Nanobody substitutions against the NUDIX enzyme YjhB

The target is YjhB, an ADP-ribose pyrophosphatase of the NUDIX family from Actinomycetes. The site combines strands bearing hydrophobic residues, tyrosines and arginines with helix glutamates and several acidic loops.

Target sequence: MVTPENVLVAAGVLVRQQLGGQVLLQLRSDDGTWGLPGGRLEPGETLERAARRELWEETGLTAGQLRQLDVYSGPEFVVRYPDGYAAYVVGATFETSEFSGRLRADDAGETAGLAWFSEDRLPVQVNPYNRLVLRRAGLQL

Starting nanobody: QLQLVESGGGLVQAGGSMRLSCAASRNHRFLYVGWHRQAPGKQRELVAKIIDGSINYADSVKGRFTISRDNTKNTVYLQMNSLKVEDTAVYYCAARRYFSSGLHWGQGTQVTVSS

Predicted complex (target, then binder):
Amino acid sequence: MVTPENVLVAAGVLVRQQLGGQVLLQLRSDDGTWGLPGGRLEPGETLERAARRELWEETGLTAGQLRQLDVYSGPEFVVRYPDGYAAYVVGATFETSEFSGRLRADDAGETAGLAWFSEDRLPVQVNPYNRLVLRRAGLQL
Amino acid sequence: QLQLVESGGGLVQAGGSMRLSCAASRNHRFLYVGWHRQAPGKQRELVAKIIDGSINYADSVKGRFTISRDNTKNTVYLQMNSLKVEDTAVYYCAARRYFSSGLHWGQGTQVTVSS
Repeated sequence: MVTPENVLVAAGVLVRQQLGGQVLLQLRSDDGTWGLPGGRLEPGETLERAARRELWEETGLTAGQLRQLDVYSGPEFVVRYPDGYAAYVVGATFETSEFSGRLRADDAGETAGLAWFSEDRLPVQVNPYNRLVLRRAGLQL
Repeated sequence: QLQLVESGGGLVQAGGSMRLSCAASRNHRFLYVGWHRQAPGKQRELVAKIIDGSINYADSVKGRFTISRDNTKNTVYLQMNSLKVEDTAVYYCAARRYFSSGLHWGQGTQVTVSS
């Protein structure tokens, strides 16, 4: 296993439905695993702005108030892509139950699923990075 | 919504040159940008890619094709030289953002190389 040579900064959002308490997860079509909507911090962004932008871009939802839930770093936070790219991640998780808009499907030729899950019935296909992030957010995985 | 739009395709004689462009509707930093092609009755195949700054080519086009990116114009290019009839295909632009769920694809542009 090759040691990652890259570092990324990421922000993601744990969106909770007020009715039923379900959480929104996104299926990564490149590795078939679920995780939080989110992505890379862009130059000049705060972590909150990146989280809000990535939520809208990935899901079509516009968040109201975001609460910073967690900041994580360390050698256990690693992402690997099928194309061979790998990086350590420094990231932040935000939480909201205040949102608007409608969920969108990925408009590229590859499928990206969005689904609501009960916290006691989370999906099993979760990569090691997202498992750590979700556990730190208080979800049972 | 991110859209990828290819242009520059058309008819060209064998031995000729052509440049394809792929414009992204938003200025994203992409982990992956690439060109793929699909000839009639064949599977879509990688032609050239840039992944986190590293460039790779399929063996069949190495030395003839050049991929490049202009970040100021949010555009990816494929310069195709010494074209062969076998290069005839629909060419697709593809991109993947960091932490994204999958590839975004353009609608494709036809390249036809006549002998």

All structures and binding outcomes here are computational estimates, and none has been measured. Residues are numbered sequentially along each chain, without an antibody numbering scheme.

In the starting model, the binder's Leu31 (CDR1), Ile51 and Asp52 (CDR2) gather around target Tyr85, while CDR3 supplies most other contacts. Each round modifies the running best and is compared with it.

Round 1. Q: Binder Tyr98, in CDR3, rests against target Leu8 and Arg40. What happens on changing tyrosine 98 to proline? A: Predicted binding is about the same, so the start remains the running best. Proline keeps the Arg40 contact and loses Leu8, suggesting that neither the tyrosine's hydroxyl nor its full reach is essential.

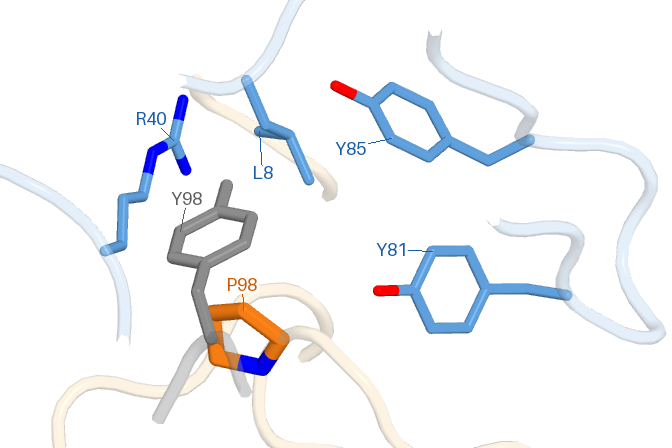
Tyrosine 98 to proline, with the old side chain in gray, the new one in orange and target Leu8, Arg40, Tyr81 and Tyr85 in blue. Each close-up shows one of several predicted models, with close polar atoms joined by dashes; a bond that most other predictions lack is treated as absent in the text.

Round 2. Q: Binder Phe99 nestles among target Leu8, Ala10, Gly39, Arg40, Val79 and Val89, with a backbone hydrogen bond to Tyr81. Binder Ser101 grazes target Arg28, Ser29 and Asp30. What about phenylalanine 99 to tryptophan with serine 101 to asparagine? A: Predicted binding is much weaker, and both are dropped. No reliable pose emerges. Tryptophan may be too large for the mostly hydrophobic pocket, but neither substitution is tested alone.

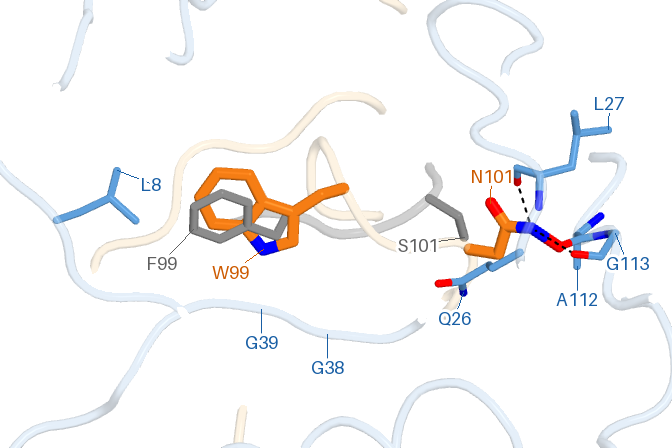
Phenylalanine 99 to tryptophan and serine 101 to asparagine, with target residues including Leu8, Gln26 and Gly39.

Round 3. Q: Back beside target Leu8 and Arg40, how does changing binder tyrosine 98 to arginine fare? A: It is computed to be highly unfavorable and is discarded. The binder cannot be placed with confidence, though repulsion from target Arg40 is a plausible contributor.

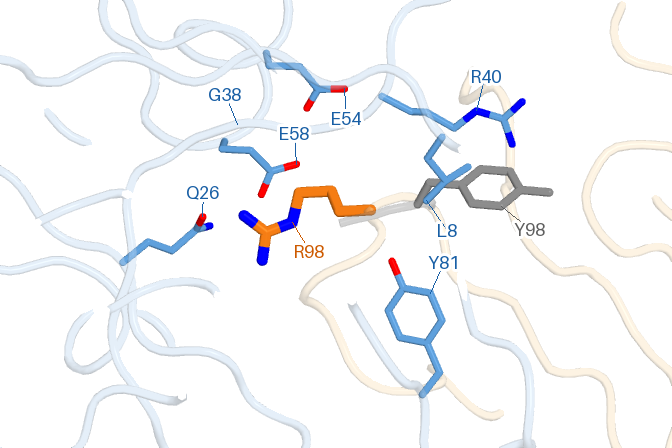
Tyrosine 98 to arginine, with target residues including Leu8, Arg40 and Glu58.

Round 4. Q: Binder His104, late in CDR3, has no consistent target contact at this stage. What does histidine 104 to valine do? A: It is predicted to impair binding, so histidine stays. The variant's pose is uncertain, and the starting contacts do not explain the loss.

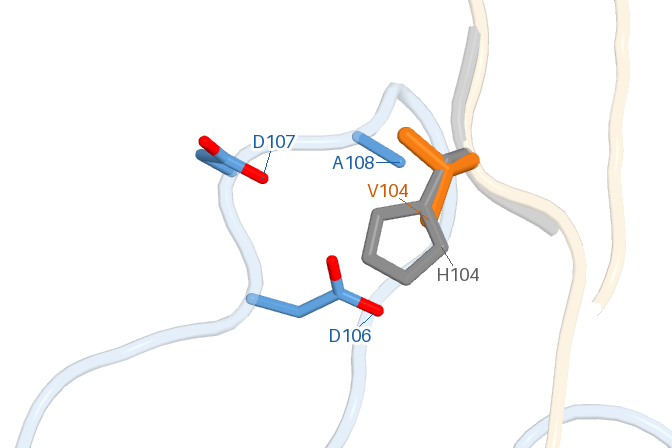
Histidine 104 to valine, overlaid on the earlier pose, with target Asp106, Asp107 and Ala108.

Round 5. Q: Neighboring binder Leu103 also lacks a steady partner. What follows from leucine 103 to aspartate? A: Predicted binding hardly changes, and leucine stays. Aspartate finds no steady partner either, which may explain the tolerance. Elsewhere, binder Arg97 gains contacts with target Asp106 and Glu110, and binder Ser101 with target Asp30, to no clear benefit.

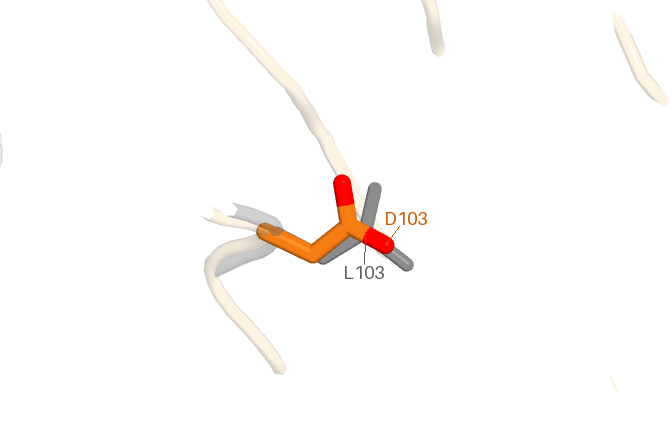
Leucine 103 to aspartate, with the old binder overlaid on the new pose and no target residue near enough to draw.

Round 6. Q: Binder Leu31 lies against target Tyr81 and Tyr85. What is the effect of leucine 31 to phenylalanine? A: Predicted binding is weaker, and the substitution is set aside. There is no dependable pose to inspect, but a larger, rigid ring may fit these tyrosines less well than leucine does.

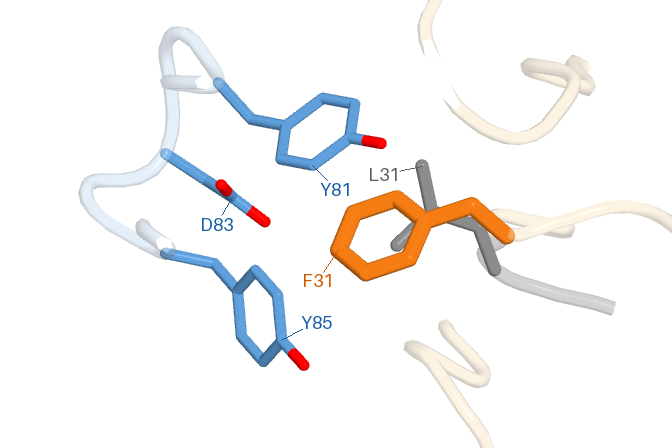
Leucine 31 to phenylalanine, with target Tyr81, Asp83 and Tyr85.

Round 7. Q: Binder Arg97, in CDR3, forms salt bridges with target Glu57 and Glu58. What comes of arginine 97 to leucine? A: The substitution is computed to be roughly neutral and is not kept. Leucine leans on target Arg40, and the pose shifts. Binder Leu31 trades target Tyr85 for Asp30, while binder Asp52 loses its hydrogen bond to target Tyr85 and approaches Pro82 and the like-charged Asp83. New packing may offset the lost bridges.

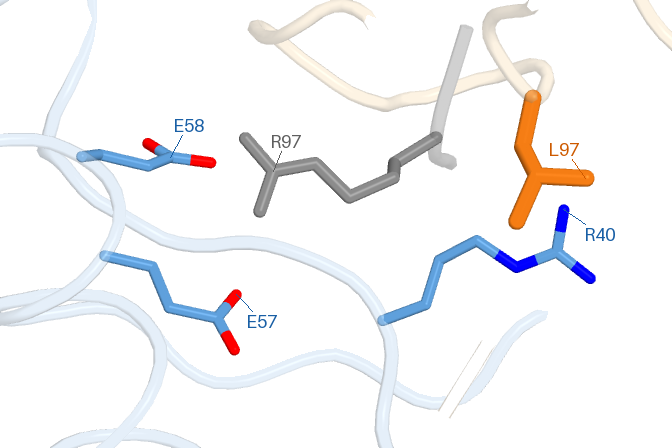
Arginine 97 to leucine, with target Arg40, Glu57 and Glu58.

Round 8. Q: Binder Ser100, in CDR3, brushes target Arg28 and Asp30. How does serine 100 to arginine compare? A: Predicted binding is stronger, and this becomes the running best. Arginine forms salt bridges with target Glu58 and Glu110 and a hydrogen bond with Gln26. Reaching these partners probably outweighs sitting near the target's positive Arg28. Binder Gln1 and Leu2 also gain backbone hydrogen bonds to target Asp107.

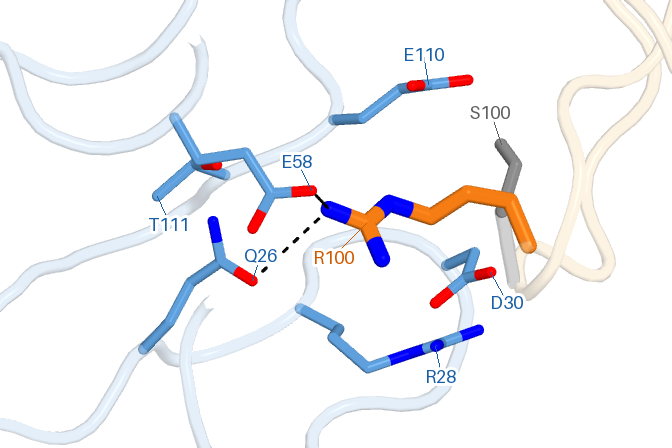
Serine 100 to arginine, with the old binder overlaid on the new pose and target residues including Gln26, Arg28, Glu58 and Glu110.

Round 9. Q: Binder Arg97 now pairs with target Asp106 and Glu110, and binder Arg100 with target Glu58 and Glu110. What about arginine 97 to methionine plus arginine 100 to lysine? A: The pair is predicted to impair binding severely, so both arginines stay. No trustworthy pose results. Methionine removes a charge and lysine offers fewer hydrogen bonds, which may loosen this acidic network. Leucine is tolerated at 97 in the starting design, but that does not isolate the cause here.

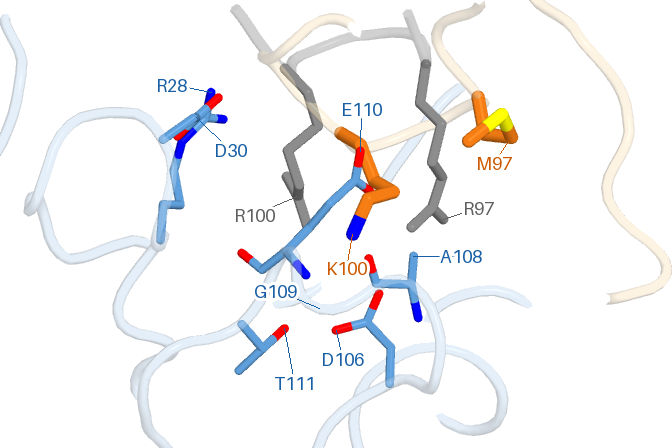
Arginine 97 to methionine and arginine 100 to lysine, overlaid on the earlier pose, with target residues including Arg28, Asp106 and Glu110.

Round 10. Q: Binder Tyr98 still touches target Leu8 and Arg40. What does tyrosine 98 to asparagine bring? A: Predicted binding is far weaker, and tyrosine is retained. The pose is unresolved. With proline tolerated and arginine and asparagine disfavored, this position seems to need the nonpolar surface of a ring.

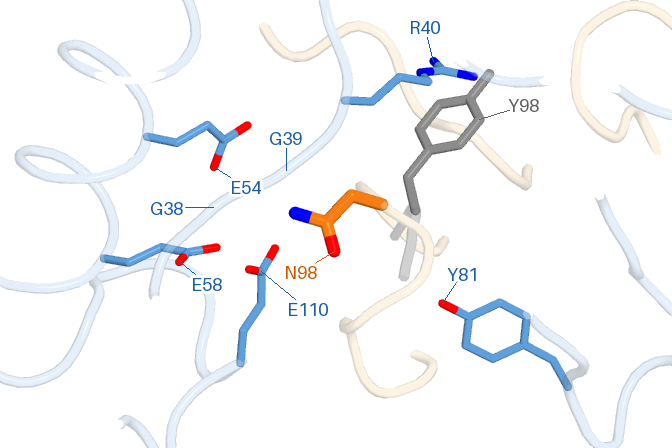
Tyrosine 98 to asparagine, with target residues including Gly39, Arg40 and Glu54.

Round 11. Q: Binder Arg29, in CDR1, makes a salt bridge with target Glu42. Binder Ser101 now hydrogen-bonds to target Asp30 and touches Pro82. What happens with arginine 29 to glycine and serine 101 to methionine? A: Together they are computed to be favorable, and both enter the running best. Glycine only skims Glu42. Methionine keeps the backbone hydrogen bond to Asp30 and lies along target Asp30, Tyr81 and Pro82. That packing may outweigh the lost bridge, although glycine could also help by relaxing CDR1.

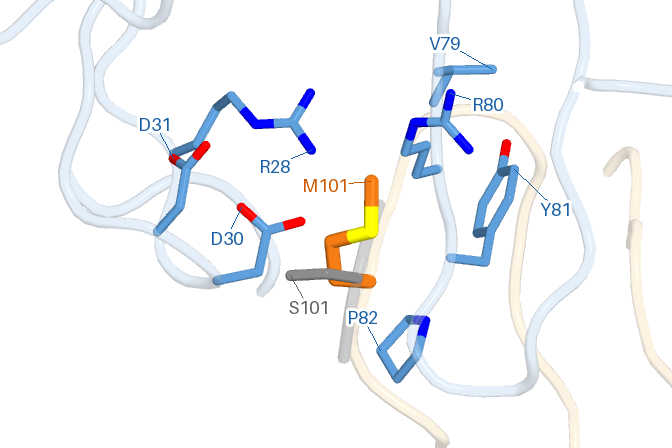
Serine 101 to methionine, with target residues including Asp30, Tyr81 and Pro82.

Round 12. Q: Binder Gly102, in CDR3, makes glancing contact with target Asp30. How does glycine 102 to threonine fare? A: It is predicted to improve binding and is carried forward. Threonine only grazes target Asp30 and Glu110, while binder Arg100 exchanges its Glu110 salt bridge for a hydrogen bond to that residue's backbone. These contacts do not clearly explain the gain; a less flexible loop is one possibility.

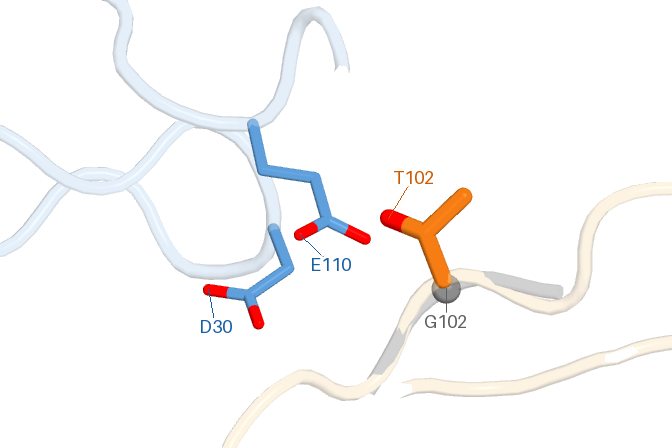
Glycine 102 to threonine, with target Asp30 and Glu110.

Round 13. Q: Binder Met101 now sits against target Asp30 and Tyr81. What results from methionine 101 to histidine? A: Predicted binding is weaker, so methionine remains. Histidine preserves the Asp30 contacts but loses Tyr81, suggesting that a flexible, nonpolar chain reaches that ring more readily.

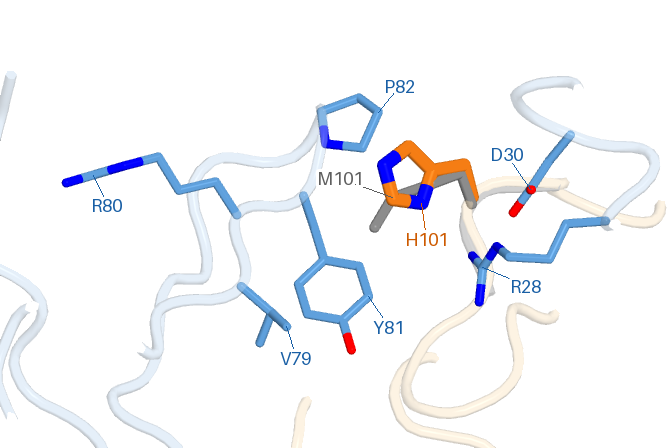
Methionine 101 to histidine, with target residues including Asp30, Tyr81 and Pro82.

Round 14. Q: Binder Arg26, in CDR1, touches target Asp107 and forms a salt bridge with it. What does arginine 26 to valine do? A: Predicted binding is essentially level, and the running best stands. Valine still touches Asp107, and binder Leu2 gains a backbone hydrogen bond with target Ala108. The salt bridge appears replaceable.

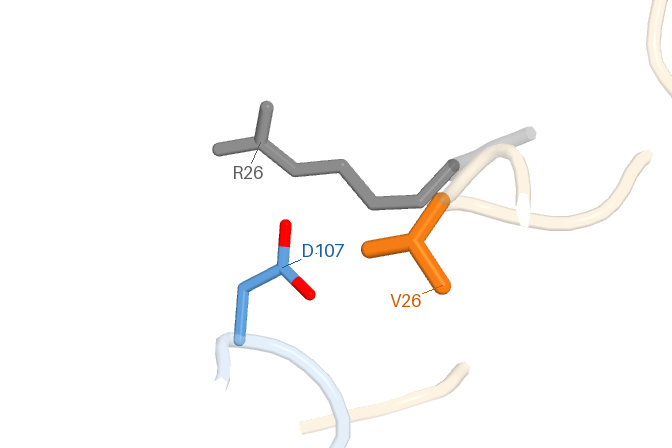
Arginine 26 to valine, with target Asp107.

Round 15. Q: Binder Met101 contacts target Asp30 and Tyr81, and binder His104 now hydrogen-bonds to target Glu110. What about methionine 101 to tyrosine with histidine 104 to lysine? A: The combination is computed to be unfavorable and is left behind. Tyrosine keeps methionine's contacts and adds target Asp31 and Pro82. Lysine still touches Glu110 but hydrogen-bonds to the target's Ala108 backbone instead. Binder Arg100 regains its Glu110 salt bridge while losing hydrogen bonds to target Gln26 and the Glu110 backbone. This rearrangement may cost more than the added packing returns, though neither substitution can be blamed alone.

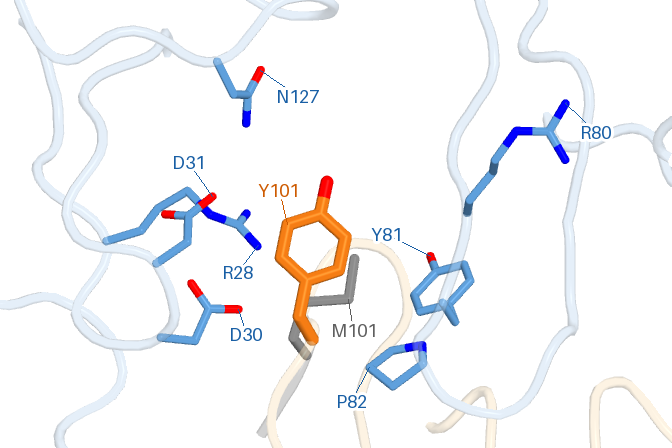
Methionine 101 to tyrosine, with target residues including Asp30, Asp31, Tyr81 and Pro82.

The overall best is the round 12 design, combining arginine 29 to glycine, serine 100 to arginine, serine 101 to methionine and glycine 102 to threonine. Its predicted binding is much stronger than the start's, with moderate confidence in the modelled interface.

Final sequence: QLQLVESGGGLVQAGGSMRLSCAASRNHGFLYVGWHRQAPGKQRELVAKIIDGSINYADSVKGRFTISRDNTKNTVYLQMNSLKVEDTAVYYCAARRYFRMTLHWGQGTQVTVSS

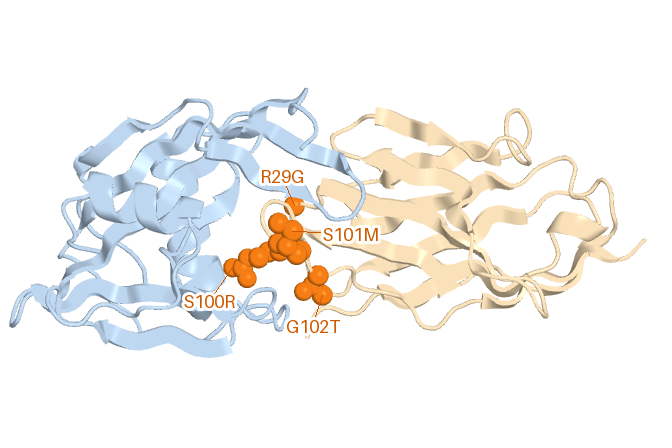
The final complex, with the target in pale blue, the binder in pale orange and side chains that differ from the start as orange spheres.

Against this target, the predictions favor a CDR3 that joins a hydrophobic core to basic residues reaching the acidic surroundings. Binder Phe99 fills the pocket between the target's strands, with tyrosine or proline beside it at 98. Binder Arg100 reaches target Gln26, Glu58 and Glu110, while binder Arg96 pairs with target Asp83 and binder Arg97 with target Asp106 and Glu110. Methionine at 101, introduced alongside glycine at 29, is favored, as are threonine at 102 and histidine at 104. Outside CDR3, binder Leu31, Ile51 and Asp52 hold target Tyr85. Binder positions 26, 97 and 103 each tolerate the single substitution tried.

The predictions argue against arginine or asparagine at binder position 98, phenylalanine at 31, histidine at 101 and valine at 104. They also disfavor Trp99 with Asn101, Met97 with Lys100, and Tyr101 with Lys104, each judged only as a pair.